Interviewer: The surface this nanobody covers is mostly helical, with hydrophobic patches, several charged side chains and a short loop. It belongs to an XRE family transcriptional regulator.

The target sequence is: MSKIQNFIKKDIEKNPKLKEKYEQASLNLDAAVLVKDMRKDLGMTQVEFAKYVGKPQSTIGRIEAGNMNVSIGLLNEIANRAHRQVKLVLI

The starting nanobody is: EVQLVESGGGLVQPGRSLTLSCAASGFSVSIAILGWYRQAPGKQRELVAAIVNDVAAYADSVKGRFTISRDNAKNSIYLQMNSLRPEDTALYYCAAFHSVYQREYWGQGTQVTVSS

How do they meet?

Designer: The binder's CDR2 and nearby framework cover target I4, F7, I8 and Y22. CDR1 reaches target A32 and V33, while CDR3 meets target S2, I4 and Q5 and the helical stretch from D30 to D37. Numbering is sequential along each chain, with no antibody scheme. All structures and binding effects here are computed and would need confirming by experiment.

Interviewer: Each round changes the incumbent, the best binder so far. The first is A50L in CDR2, where alanine rests against target I4, F7 and I8. What happens?

Designer: It is predicted to diminish binding, so alanine stays. The variant cannot be placed reliably on the target, leaving no contacts to interpret. Leucine may be too large for the space.

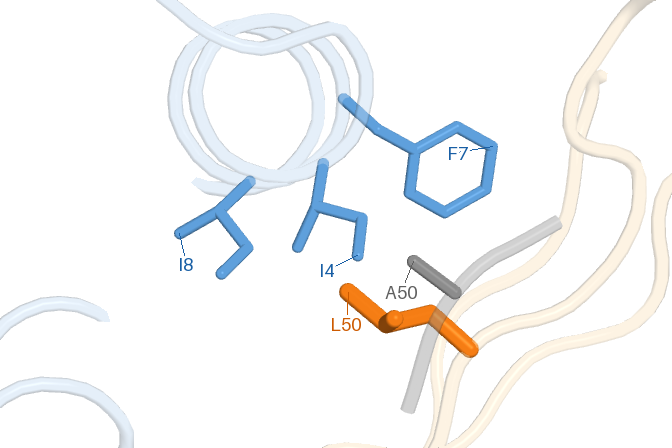
A50L beside target I4, F7 and I8, with the old side chain gray, the new one orange and target residues blue. Dashes in these pictures mark polar contacts in a single prediction; the text counts only contacts that most of the models share.

Interviewer: In CDR3, F97 lies against target S2, I4 and Q5. What about F97L?

Designer: Predicted binding is about the same, and the change is not kept. Leucine meets the same residues, although binder Y101 loses touch with target V33. An aromatic ring seems dispensable here.

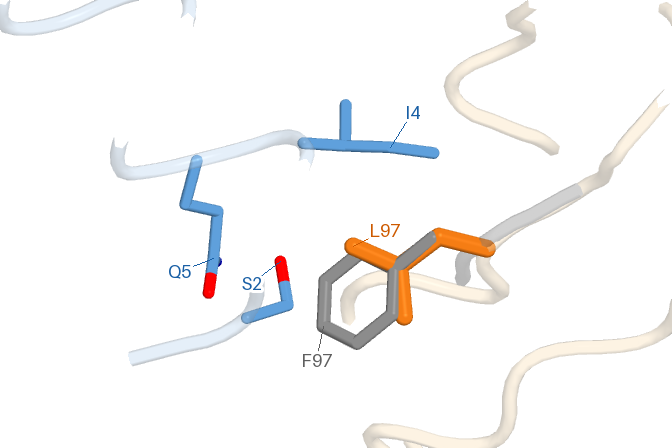
F97L with target S2, I4 and Q5.

Interviewer: V100I enlarges a CDR3 valine that touches target D30, V33 and L34. How does it fare?

Designer: The prediction hardly moves, so valine remains. Isoleucine touches target D30 and L34 but not V33, and binder S99 loses its hydrogen bond to target D30. The extra carbon appears to offer little.

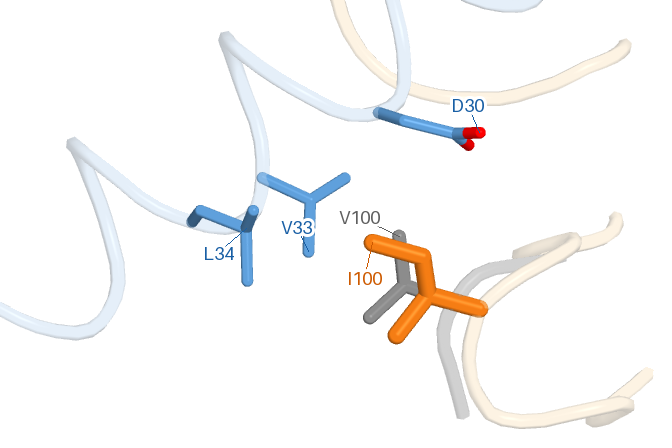
V100I with target D30, V33 and L34.

Interviewer: N53 in CDR2 only grazes target A25, L29 and G66. What does N53Q do?

Designer: It brings a large predicted gain and becomes the incumbent. Glutamine settles against target A25 and L29 and hydrogen-bonds to the backbone of G66. Its additional methylene probably lets the amide reach a loop that asparagine cannot quite engage. Elsewhere, binder V100 gains a backbone hydrogen bond to target D30, and binder Y101 meets target L34.

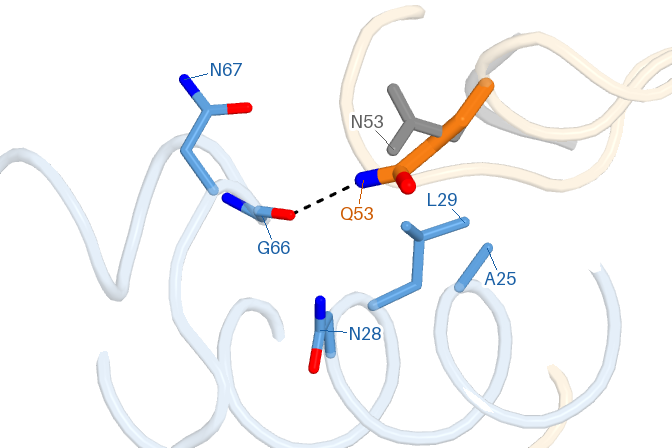
N53Q with target A25, N28, L29, G66 and N67.

Interviewer: In this incumbent, S99 of CDR3 has only faint contact with target Q5 and D30. What comes of S99R?

Designer: There is no clear predicted gain or loss, so serine stays. Arginine lies along target Q5, S26 and D30, forming a salt bridge with D30. Other contacts appear too, but binder A50 loses target I4 and I8, and binder Q53 loses target L29. These shifts may cancel out.

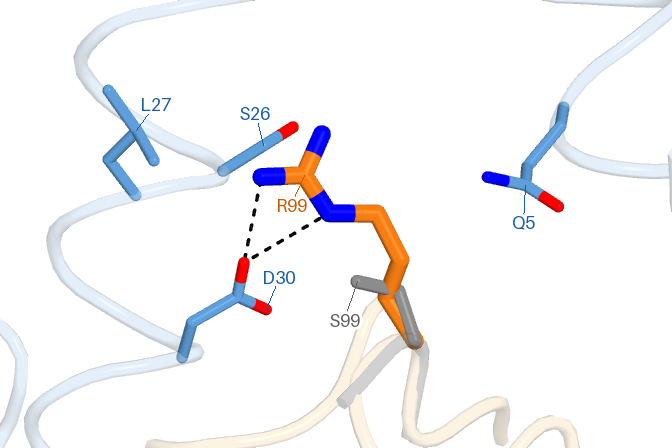
S99R with target Q5, S26, L27 and D30.

Interviewer: Back in CDR2, V52 sits against target Y22. And with V52W?

Designer: That is predicted to diminish binding sharply, and it is dropped. No dependable arrangement of the complex emerges. My inference is that tryptophan's bulky rings cannot fit where valine lies against the helix.

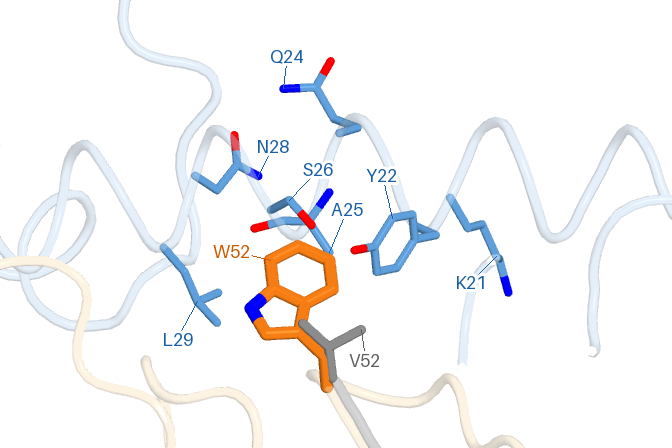
V52W laid onto the earlier design's pose, near target K21, Y22, A25 and L29.

Interviewer: V100I comes up again, now alongside Q53. The valine touches target D30, V33 and L34, and its backbone hydrogen-bonds to D30. What is the result?

Designer: Binding is predicted to stay level, and the incumbent stands. Isoleucine preserves all those contacts and adds none, suggesting that either branched side chain serves.

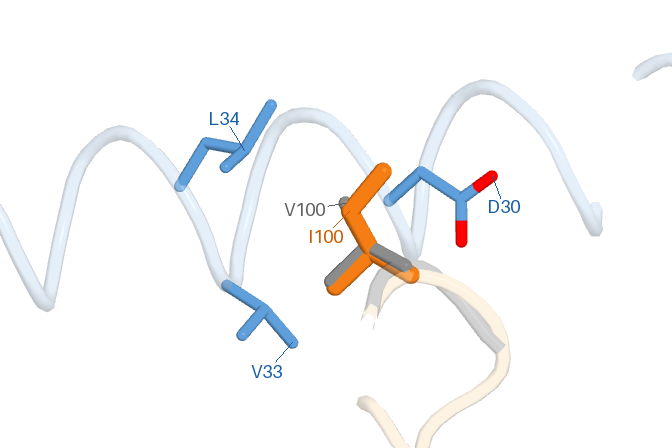
V100I in the Q53 background, with target D30, V33 and L34.

Interviewer: I33F changes a CDR1 residue that contacts target I4. What follows?

Designer: Predicted binding is essentially unchanged, so isoleucine is retained. Phenylalanine instead reaches target Q5, Y22, S26 and L29, and binder S30 gains a hydrogen bond to the backbone of target A65. However, binder I31 loses target V33, and binder A50 loses target I4. The ring seems to redistribute contacts without improving the overall fit.

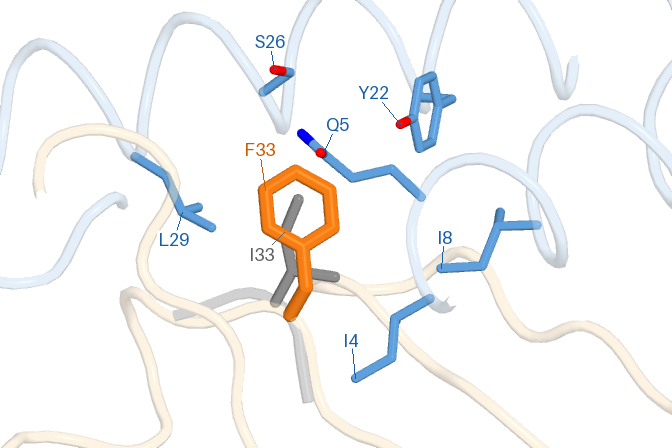
I33F with target I4, Q5, I8, Y22, S26 and L29.

Interviewer: G35, also in CDR1, just brushes target I4. How does G35E do?

Designer: The predicted loss is large, and glycine stays. Glutamate presses against target I4, while binder A50 loses that residue, binder L47 loses target K3, and binder I31 loses target A65. New contacts elsewhere do not compensate. A charge beside a hydrophobic side chain is probably costly, and the added bulk may disturb its neighbors.

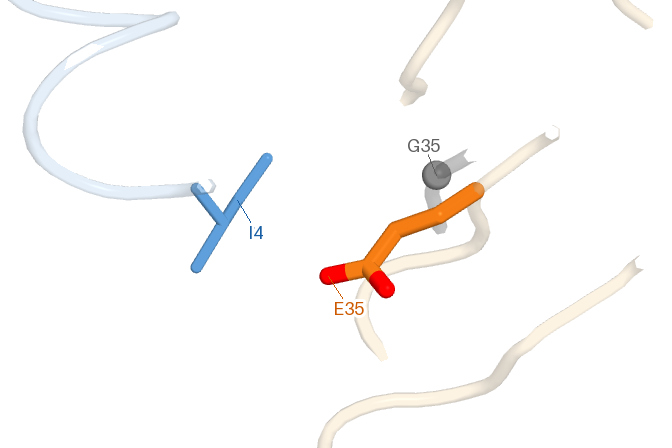
G35E with target I4.

Interviewer: H98 in CDR3 leans on target V33. What about H98F?

Designer: It is predicted to boost binding, so the incumbent now carries N53Q+H98F. The contacts do not explain why, since phenylalanine scarcely reaches target V33. Binder S30 gains a hydrogen bond to the backbone of target A65, but that also appears with I33F, without benefit. Meanwhile, binder V100 loses its backbone bond to target D30, and binder Y101 loses target L34.

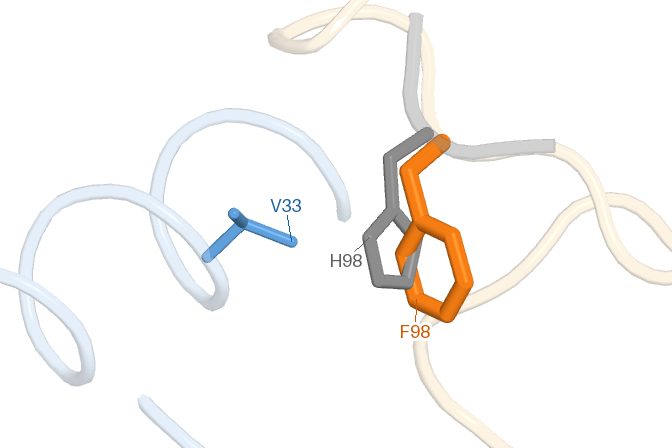
H98F with target V33.

Interviewer: S30Y replaces that CDR1 serine bonded to the backbone of target A65. What happens?

Designer: The result is a predicted loss, and the change is set aside. Tyrosine only skims target L29, A65, G66 and N67, and the hydrogen bond is gone. Its hydroxyl probably sits too far out to substitute for serine's.

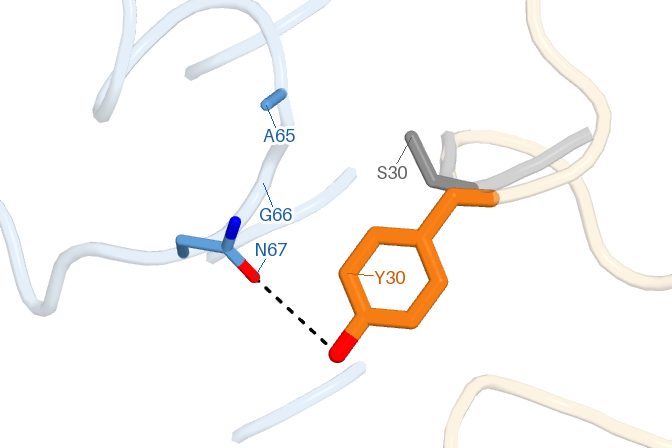
S30Y with target A65, G66 and N67.

Interviewer: And S30V, starting from the same serine and its bond to target A65?

Designer: Valine is also predicted to diminish binding, so serine remains. It makes only glancing contact with target L29 and A65, and new hydrogen bonds from CDR3 do not make up the difference. Both replacements suggest that a short polar side chain suits this loop.

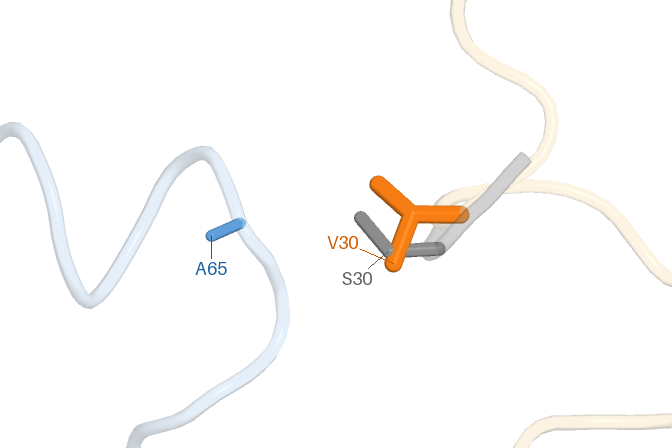
S30V with target A65.

Interviewer: A50S adds a hydroxyl to the CDR2 alanine facing target I4, F7 and I8. How does that turn out?

Designer: It gives a large predicted loss and is discarded. Serine touches the same residues, so the likely cause is chemical: a hydroxyl gives up water to enter a hydrophobic patch and finds no partner there. Together with A50L, this suggests the position needs to be both small and nonpolar.

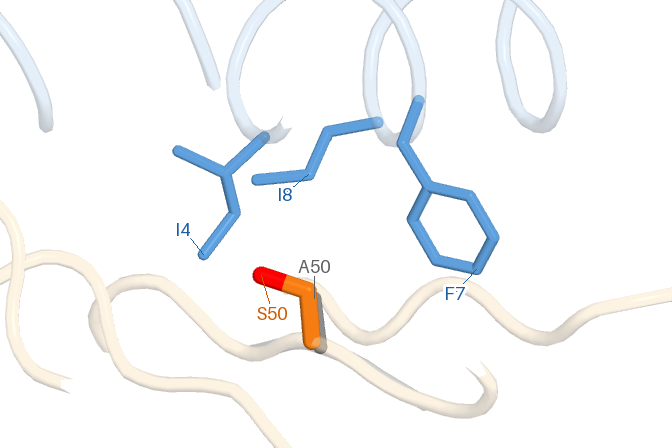
A50S with target I4, F7 and I8.

Interviewer: What about F97D, where the CDR3 ring still rests on target S2, I4 and Q5?

Designer: It is predicted to diminish binding greatly, so phenylalanine stays. Aspartate hydrogen-bonds to target S2 and Q5 but no longer covers I4, which binder A50 also loses. Since leucine is tolerated here, hydrophobic bulk probably matters more than those new bonds.

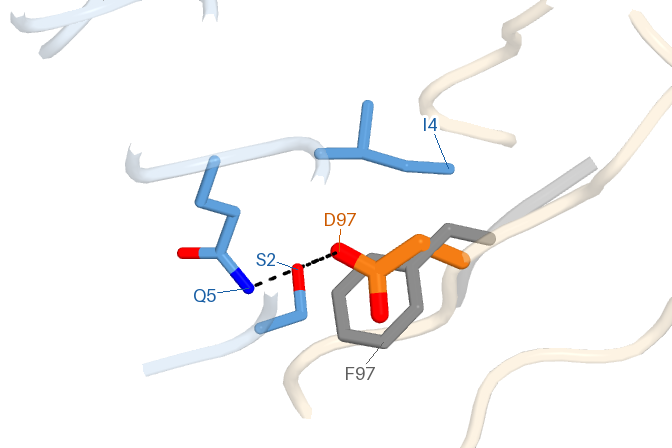
F97D with target S2, I4 and Q5.

Interviewer: I31 in CDR1 nestles against target A32 and A65. What does I31Y do?

Designer: A large predicted loss follows, leaving the incumbent in place. Tyrosine gives up both contacts and meets target K36 instead, while binder Q53 loses target L29. The ring may be too long for the spot that isoleucine fills between helix and loop.

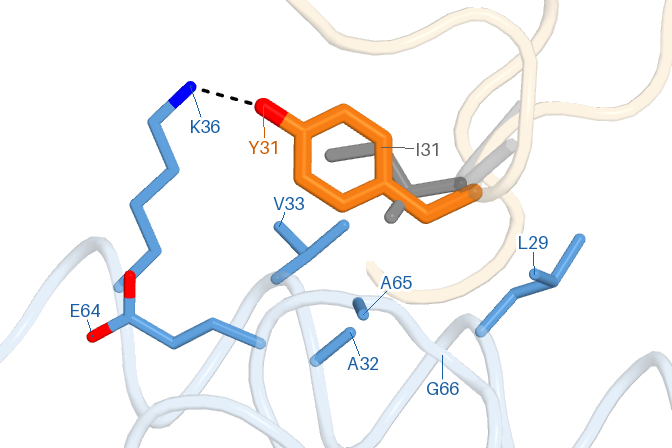
I31Y with target L29, A32, V33, K36 and A65.

Interviewer: S99R returns, this time next to F98. Here the binder's serine hydrogen-bonds to target Q5. What is the outcome?

Designer: Now it is predicted to boost binding, and it is carried forward. Arginine lies against target S26 and D30 and forms salt bridges with both E23 and D30. Binder A50 and Q53 lose the same contacts as in the earlier S99R round, so the added bridge to target E23 may tip the balance. The backgrounds differ only by H98F, which perhaps alters how CDR3 presents the arginine.

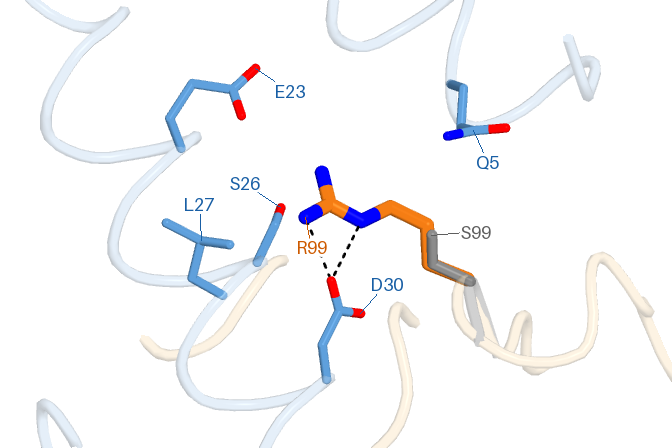
S99R in the F98 background, with target Q5, E23, S26, L27 and D30.

Interviewer: Which design is best overall?

Designer: N53Q+H98F+S99R, with a large predicted gain over the start and a confidently modelled interface.

Its sequence is: EVQLVESGGGLVQPGRSLTLSCAASGFSVSIAILGWYRQAPGKQRELVAAIVQDVAAYADSVKGRFTISRDNAKNSIYLQMNSLRPEDTALYYCAAFFRVYQREYWGQGTQVTVSS

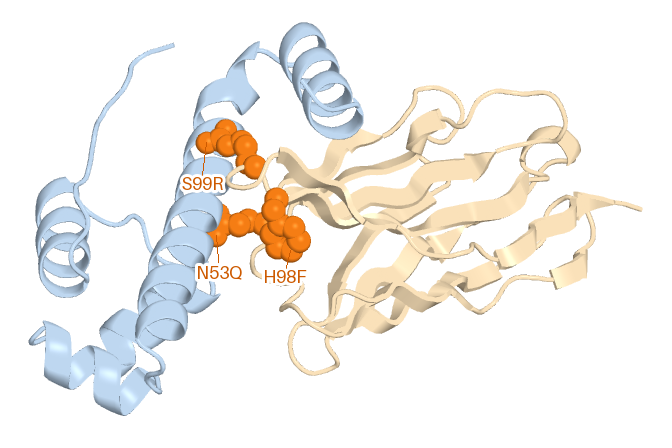
The whole final complex, with the target pale blue, the binder pale orange and side chains that differ from the start as orange spheres.

Interviewer: So what does this target want from a binder?

Designer: The predictions favor nonpolar cover for target I4, F7 and I8, supplied by binder residues including I33, L47, A50 and V52. Position 50 does best small and nonpolar, and 52 compact. Nearby, binder 97 suits a hydrophobic side chain, either phenylalanine or leucine.

Around target A65 and G66, they favor polar groups of suitable length to reach the backbone: serine at binder 30 and glutamine at 53, with isoleucine at 31 against the neighboring helix.

In CDR3, they favor phenylalanine at 98 and, in its company, arginine at 99 to bridge target E23 and D30. Valine or isoleucine serves at binder 100, while binder Y101, never varied, hydrogen-bonds to target D37.

They argue against large aromatics at binder 30, 31 and 52, valine at 30, acidic side chains at 35 and 97, and either extra bulk or a hydroxyl at 50.